The target was a DUF192 domain-containing protein from Comamonadaceae, or possibly one domain of it. The binder was a nanobody, numbered here sequentially along its chain.

Target sequence: MNLPRLILTLAESRIEALVARSEEDREQGLMECRSLGPDEGMLFVQDEAKEACFWMKDTPLDLSVAFIDEQGRILNVEDMEADSLESKCAAGPARYVLEMRLGWFGEHGIRAGDTIEGLPPLEGVTPPASPAAAA

Starting nanobody: QVQLVESGGGLVRPGGSLRLSCAASGSTLEEFLLGWYRQAPGKQRELVARIDVIGNTKYADSVKGRFTISRDNAKNAVYLQMNSLKPEDTAVYYCNAQRPGPGGEQYWGQGTQVTVSS

In silico complex, binder last:
Amino acid sequence: MNLPRLILTLAESRIEALVARSEEDREQGLMECRSLGPDEGMLFVQDEAKEACFWMKDTPLDLSVAFIDEQGRILNVEDMEADSLESKCAAGPARYVLEMRLGWFGEHGIRAGDTIEGLPPLEGVTPPASPAAAA
Amino acid sequence: QVQLVESGGGLVRPGGSLRLSCAASGSTLEEFLLGWYRQAPGKQRELVARIDVIGNTKYADSVKGRFTISRDNAKNAVYLQMNSLKPEDTAVYYCNAQRPGPGGEQYWGQGTQVTVSS
Repeated sequence: MNLPRLILTLAESRIEALVARSEEDREQGLMECRSLGPDEGMLFVQDEAKEACFWMKDTPLDLSVAFIDEQGRILNVEDMEADSLESKCAAGPARYVLEMRLGWFGEHGIRAGDTIEGLPPLEGVTPPASPAAAA
Repeated sequence: QVQLVESGGGLVRPGGSLRLSCAASGSTLEEFLLGWYRQAPGKQRELVARIDVIGNTKYADSVKGRFTISRDNAKNAVYLQMNSLKPEDTAVYYCNAQRPGPGGEQYWGQGTQVTVSS
């Protein structure tokens, strides 16, 4: 996997997350990844805030998933078994989704309502290669 | 491209029953999370019930024990059985099909009116 990495901070814990922003990178996700380090994860940056639903089809890792709103607040955390077709959904409009190894959030005392720091900007795709990039 | 068409709505007295149906065309629903949502005048659309690919269900608290969602992949359809209807169940009911995952496609029906009145 050749994705950008970011350092994120949740309470007093630091994690290193691969960032999936494009539609192609989001669809790939962790499907080819057979392991994560203890504080490694994947951050999905959605095109819009919505009550997204995720499953673990073709994903060979047991994961915990945090659904995160536009302000960086965790809406809910769900545990998901490798290859499961059970769907787990955000409790409200989520703009980010963070996948960590199973149990990571609980082991670090992190729950719904907690805030994550270091999230990438909410701007969508990078503007086209144009000299006039006005805000 | 999936098209969803609801049917089975109408006027019913309190305590009555209705069965809503949603038929899909353009693709099979086998890999879709299926749901029913409703919107009353002046209110936001809310989830009523959903059923995932393996049959796990979730219901809004206000309808638990009265409504039942089911799917029939062979008929490419999802249903909502509504029993013990109350005036507060009055709304437009929408069928929803959603492919799970980070970029999952989502489709909505045009809605069917359910009116519960004396």

The site consisted mostly of target loops, including the stretch from Lys50 to Lys57 and another from Leu85 to Cys89, beside the helix bearing Glu23 and Arg26. At the start, the binder's CDR3 lay against target Cys53, Phe54 and Trp55, CDR2 reached the second loop, and Glu31 in CDR1 formed a salt bridge with target Lys57. Every structure and binding effect described here was computed, not measured.

## Round 1: position 50

Per the model, changing arginine 50 to glutamine moved binding downward from the starting design. In CDR2, Arg50 had rested on target Cys89, whereas the shorter glutamine only grazed Cys53 and Cys89. Binder Asp52 also lost its hydrogen bond to the target's Ser87 backbone. Arginine's reach probably mattered, and the starting design remained the current lead.

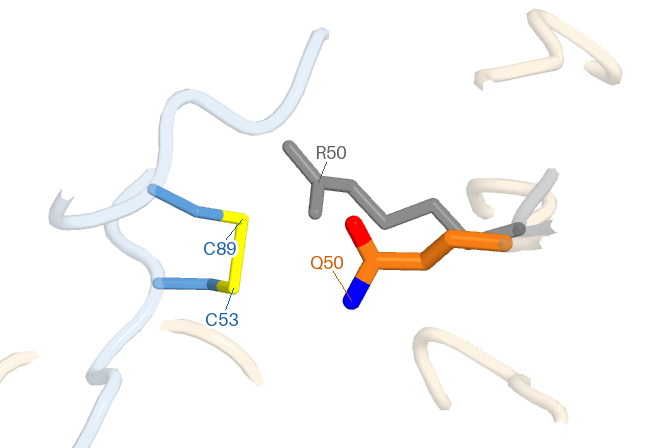
Arginine 50 to glutamine near target Cys53 and Cys89, with the old side chain gray, the new one orange and target residues blue. Throughout, dashed lines are the polar contacts of just the one model drawn; the text goes by what most predictions agree on, which may be fewer bonds.

## Round 2: positions 98 and 101

For glutamine 98 to arginine with glycine 101 to isoleucine, the prediction was essentially unchanged binding. In CDR3, Arg98 kept the contact with target Cys53 and added a hydrogen bond to the Glu51 backbone. Ile101 retained glycine's backbone bond to target Cys53 and reached Glu27. The added contacts brought no evident benefit, and the pair was not kept.

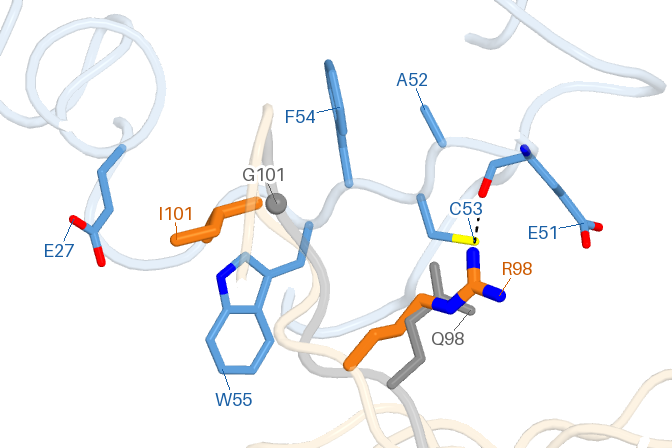
Glutamine 98 to arginine and glycine 101 to isoleucine, with target Glu27 and Glu51 through Trp55.

## Round 3: position 101

Glycine 101 to alanine left predicted binding about where the current lead had it. The backbone bond to target Cys53 survived, and neighboring binder Pro100 gained backbone hydrogen bonding with target Trp55. A methyl group seemed to fit without helping, so glycine stayed.

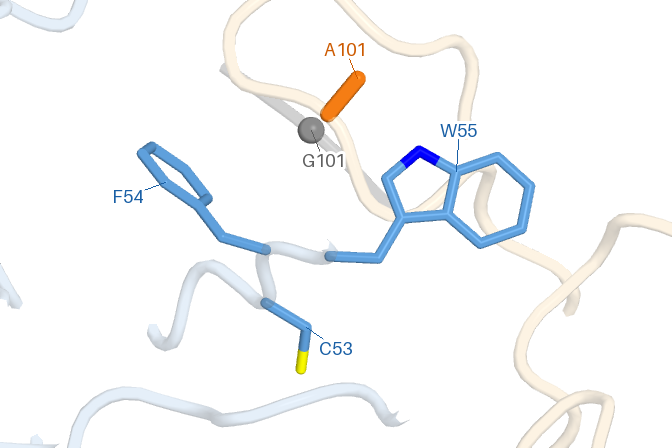
Glycine 101 to alanine beside target Cys53, Phe54 and Trp55.

## Round 4: positions 101 and 106

After glycine 101 to isoleucine and glutamine 106 to tyrosine, modelled binding rose above the current lead's. Ile101 traded the backbone bond to target Cys53 for packing against Glu27 and Trp55. Gln106 had made no lasting contact, but tyrosine lay against target Lys50, whose long hydrocarbon stem suits an aromatic ring. Binder Tyr37, in the framework, and Gln98 also gained hydrogen bonds to target Glu51.

Round 2 hinted that isoleucine was not sufficient, but neither substitution was tested alone. Both entered the current lead.

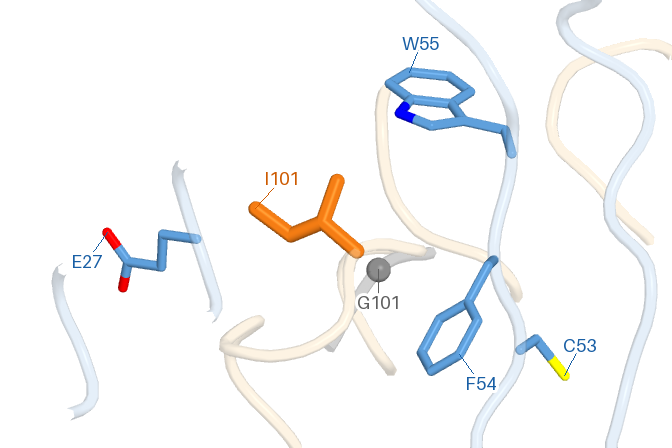
Glycine 101 to isoleucine among target Glu27, Cys53, Phe54 and Trp55.

## Round 5: position 103

With glycine 103 to aspartate, the computed verdict was improved binding over the current lead. Glycine had only skimmed the target helix. Aspartate packed against target Ser22 and hydrogen-bonded to the Glu23 backbone, while binder Ile101 shifted from target Glu27 to Glu23. Exposed backbone amides at the start of a helix suit a short carboxylate, which may explain the gain. Asp103 was carried forward.

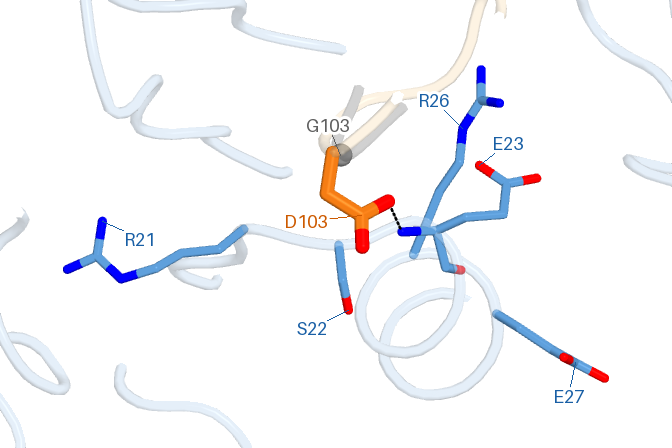
Glycine 103 to aspartate beside target Arg21, Ser22, Glu23, Arg26 and Glu27.

## Round 6: positions 31 and 102

Glutamate 31 to tryptophan with proline 102 to phenylalanine weakened predicted binding relative to the current lead. Trp31 touched target Trp55 and Lys57 but could not preserve the salt bridge. Pro102 had nestled among target Ser22, Glu23, Arg26, Phe44 and Phe54, with a backbone bond to Gln46. Phenylalanine extended to target Arg21 and Val45 but lost that bond, and binder Asp103 let go of the helix. Either lost charge or added bulk could have been responsible, and neither substitution was kept.

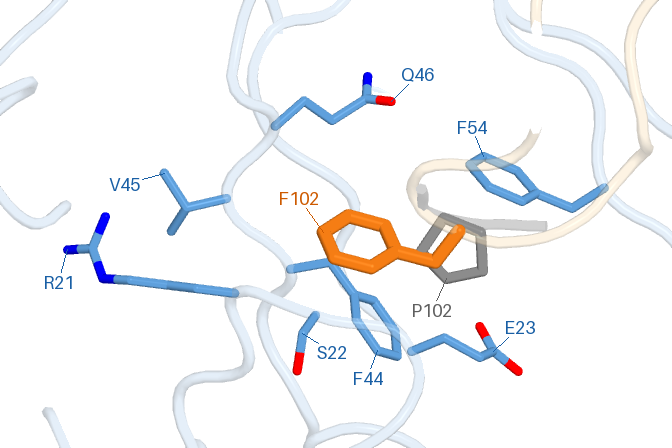
Proline 102 to phenylalanine, with target Arg21 through Glu23, Phe44 through Gln46, and Phe54.

## Round 7: positions 52 and 54

In the model, aspartate 52 to arginine plus isoleucine 54 to aspartate sent binding far below the current lead's. Arg52 touched target Glu86 but gave up the bond to the Ser87 backbone. Ile54 had packed on target Leu85 and Glu86, whereas aspartate found no stable partner. A carboxylate was plausibly a poor match for that greasy and acidic surface. The pair was dropped.

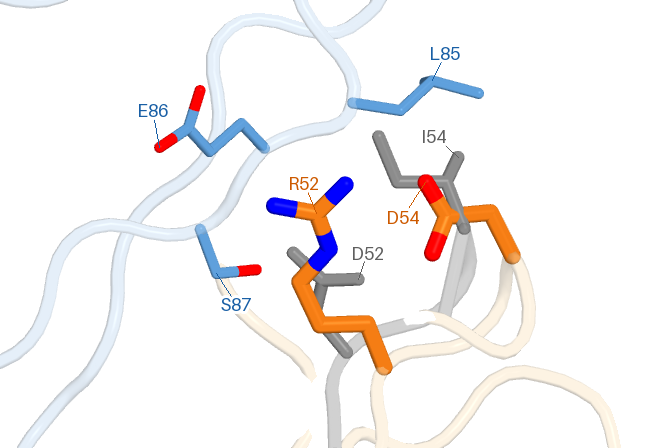
Aspartate 52 to arginine and isoleucine 54 to aspartate, with target Leu85, Glu86 and Ser87.

## Round 8: position 102

The prediction for proline 102 to serine was much weaker binding than the current lead's. Serine still touched target Arg26, Phe44 and Phe54 and hydrogen-bonded to Gln46, but lost Ser22 and Glu23. Its neighbors rearranged, with binder Asp103 forming a salt bridge to target Arg26. Proline's rigid, nonpolar ring probably both filled this pocket and shaped the loop, and it was retained.

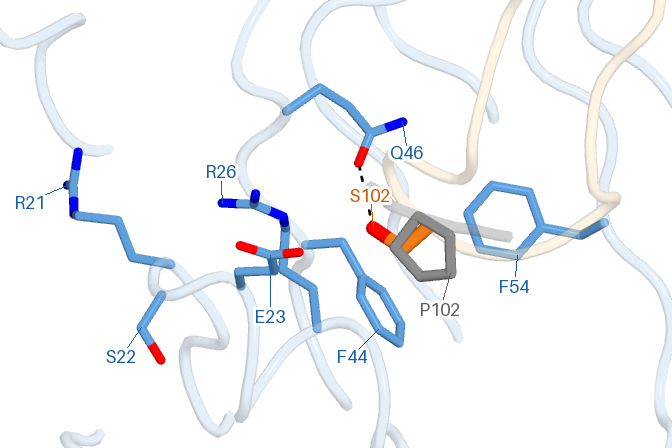
Proline 102 to serine among target Ser22, Glu23, Arg26, Phe44, Gln46 and Phe54.

## Round 9: positions 56 and 100

Asparagine 56 to valine with proline 100 to alanine sharply weakened predicted binding against the current lead. Asn56 had only brushed target Glu86, while Pro100 had covered Cys53, Phe54 and Trp55 and shared a backbone bond with Trp55. The variant could not be placed on the target with confidence, so no new contacts could explain the result. It was discarded.

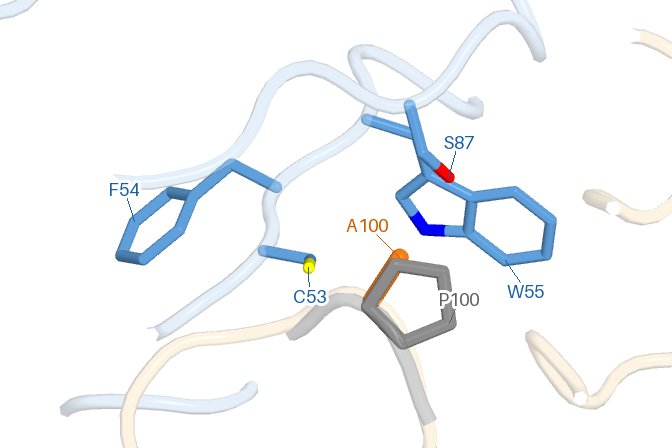
Proline 100 to alanine, with target Cys53, Phe54, Trp55 and Ser87.

## Round 10: positions 101 and 106

Modelled binding after isoleucine 101 to valine and tyrosine 106 to alanine fell steeply from the current lead's. Valine kept target Trp55 and regained the Cys53 backbone bond but no longer reached Glu23. Alanine lost target Lys50, and the bonds from binder Tyr37 and Gln98 to target Glu51 disappeared. This supported the value of round 4's larger side chains without separating them, and both stayed.

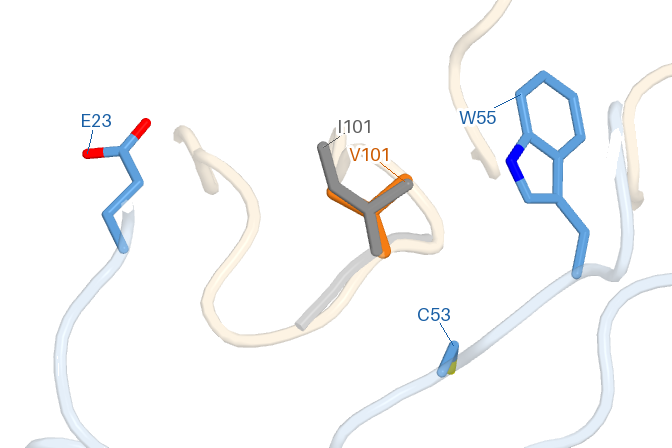
Isoleucine 101 to valine near target Glu23, Cys53 and Trp55.

## Round 11: positions 98 and 103

For glutamine 98 to leucine with aspartate 103 to arginine, the computed result was far weaker binding than the current lead's. Leucine still touched target Cys53 but lacked the amide that had bonded to the Glu51 and Cys53 backbones. Arg103 exchanged the hold on target Ser22 and Glu23 for a backbone bond to Arg26 and a salt bridge with Glu27. That bridge apparently did not offset the losses, and the pair was set aside.

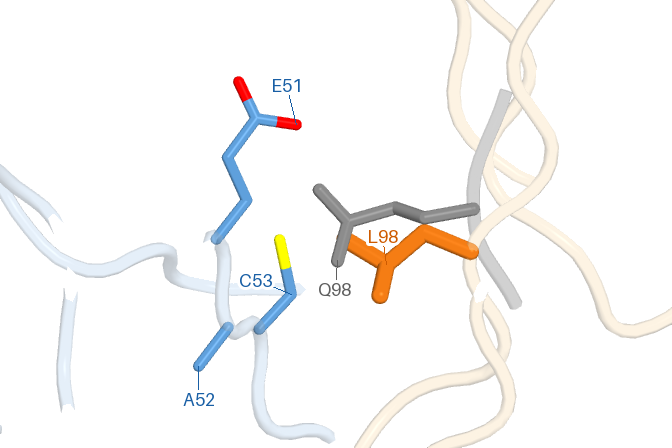
Glutamine 98 to leucine beside target Glu51, Ala52 and Cys53.

## Round 12: positions 30 and 33

Glutamate 30 to isoleucine with leucine 33 to valine strengthened predicted binding over the current lead. In CDR1, position 30 made no persistent contact before or after, and valine packed on target Cys53 as leucine had. Binder Arg50 gained a salt bridge with target Glu51 and contact with Cys53, while Ile101 lost target Trp55. The smaller valine may have made room for Arg50, though the substitutions were not separated. Both joined the current lead.

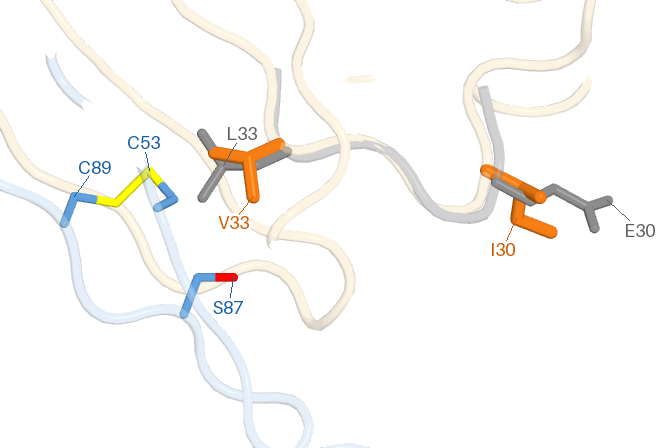
Leucine 33 to valine and glutamate 30 to isoleucine, with target Cys53, Ser87 and Cys89.

## Round 13: positions 33 and 52

Per the model, valine 33 to asparagine with aspartate 52 to tyrosine pushed binding far beneath the current lead's. Asn33 left target Cys53 and hydrogen-bonded to Ser87. Tyr52 packed on target Ser87 and Cys89 but lost aspartate's bond to the Ser87 backbone. Swapping the polar and nonpolar roles seemed to suit this patch poorly, and neither substitution was kept.

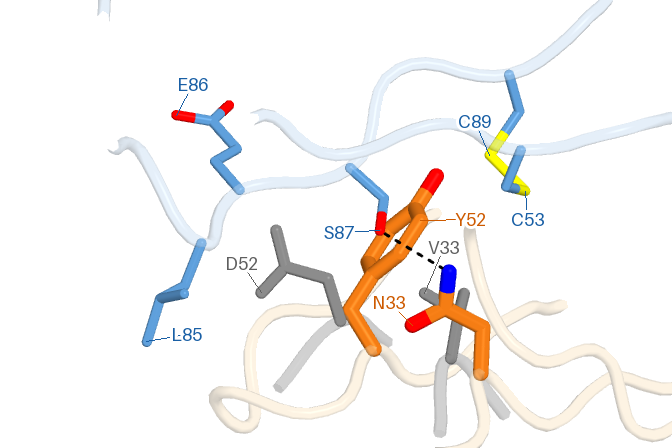
Valine 33 to asparagine and aspartate 52 to tyrosine, with target Cys53, Leu85 through Ser87, and Cys89.

## Round 14: positions 56 and 102

With asparagine 56 to aspartate and proline 102 to aspartate, binding was predicted to be much worse than the current lead's. Asp56 put a negative charge near target Glu86. Asp102 sat against target Phe44 and Phe54, unfavorable company for a carboxylate, and lost Ser22, Glu23 and Gln46. Either mismatch could have contributed, and the pair was dropped.

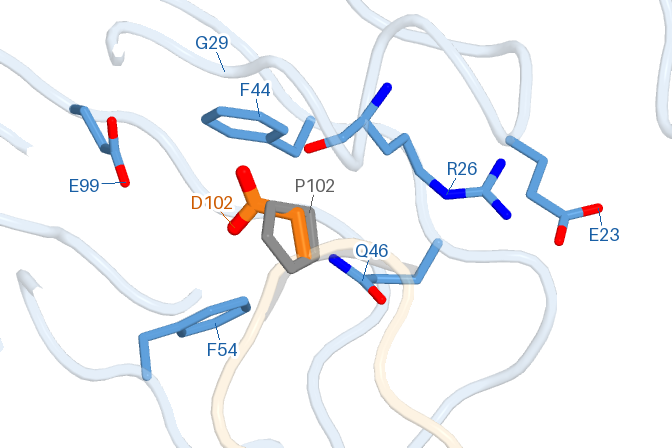
Proline 102 to aspartate near target Glu23, Arg26, Phe44, Gln46 and Phe54.

## Round 15: positions 100 and 102

Proline 100 to alanine with proline 102 to alanine greatly weakened modelled binding relative to the current lead. Ala100 preserved proline's contacts, but Ala102 lost target Ser22, Glu23 and Gln46, and binder Ile101 and Asp103 slipped off target Glu23. Without the rings, the loop was probably less well braced against the helix. Both prolines stayed.

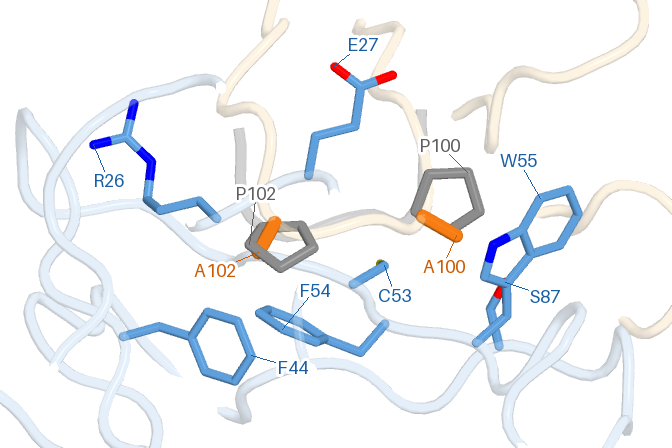
Proline 100 and proline 102 to alanine, with target Arg26, Phe44, Cys53, Phe54 and Trp55.

## Round 16: position 100

Computed binding after proline 100 to threonine dropped far below the current lead's. Threonine packed on and hydrogen-bonded to target Trp55 but lost Cys53, Phe54 and the backbone pairing with Trp55. Binder Ile101 and Pro102 also lost helix contacts, again suggesting that Pro100 positioned the residues after it. Proline was retained.

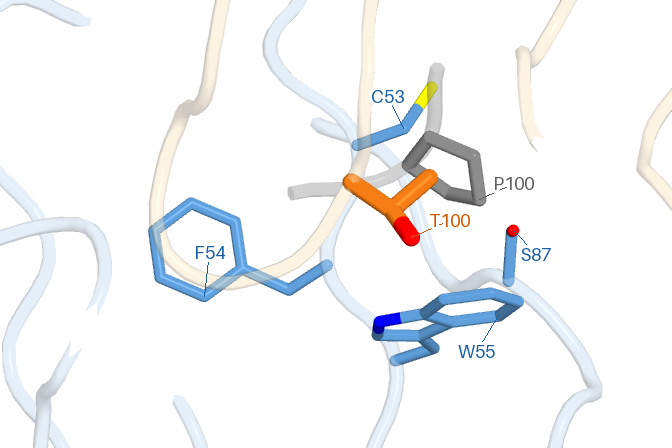
Proline 100 to threonine, with target Cys53, Phe54, Trp55 and Ser87.

## Round 17: positions 54 and 101

For isoleucine 54 to tyrosine with isoleucine 101 to asparagine, the prediction was a large loss of binding against the current lead. Tyr54 kept target Leu85 and Glu86 and added a bond to the Leu85 backbone. Asn101 left target Glu23 for Phe54 and the Cys53 backbone. Binder Asp52 and Pro100 lost their bonds to target Ser87 and Trp55, respectively, so disruption nearby may have outweighed the gains. Neither substitution was kept.

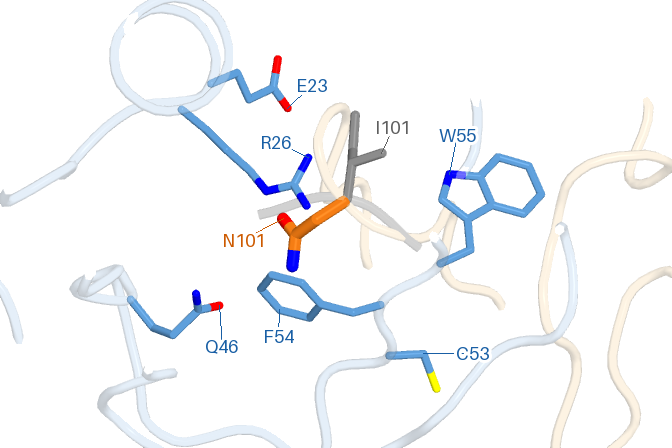
Isoleucine 101 to asparagine, with target Glu23, Arg26, Gln46, Cys53, Phe54 and Trp55.

## What the predictions favored

The best design came from round 12 and carried Ile30, Val33, Ile101, Asp103 and Tyr106. Its modelled interface was confident, and its predicted binding was far better than the starting nanobody's.

Final nanobody: QVQLVESGGGLVRPGGSLRLSCAASGSTLIEFVLGWYRQAPGKQRELVARIDVIGNTKYADSVKGRFTISRDNAKNAVYLQMNSLKPEDTAVYYCNAQRPIPDGEYYWGQGTQVTVSS

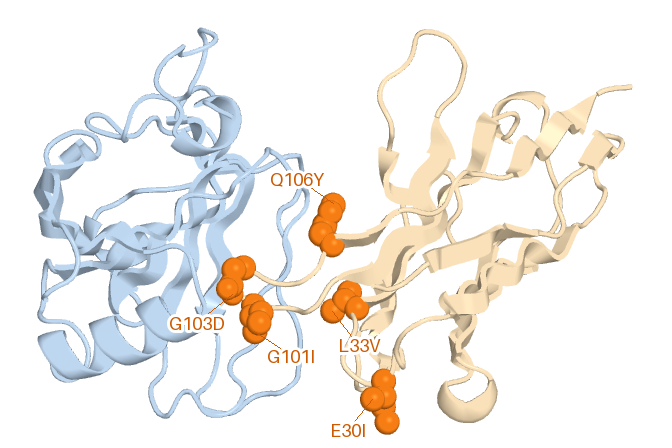
The final complex, with the target pale blue, the binder pale orange and side chains differing from the start as orange spheres.

The predictions favored a rigid CDR3, with Pro100 on target Cys53 through Trp55, Pro102 against Phe44 and Phe54, and a short carboxylate at binder position 103 meeting the start of the target helix. Large side chains at binder positions 101 and 106 were favored as a pair, reaching target Glu23 and Lys50, with Gln98 bonding to the target backbone.

Elsewhere, the favored binder had a small hydrophobe at 33 on target Cys53, a long positive side chain at 50 near Glu51 and Cys89, and a nonpolar one at 54 against Leu85. Binder Asp52 held the target's Ser87 backbone, and Glu31 paired with target Lys57. Support for most of these came from paired substitutions.

The predictions argued against replacing either proline, shortening Arg50 to glutamine, or placing acids near target Glu86 or the phenylalanine pocket. New salt bridges to the target helix appeared only in much weaker predicted designs, and did not compensate for disturbing the fit of CDR3.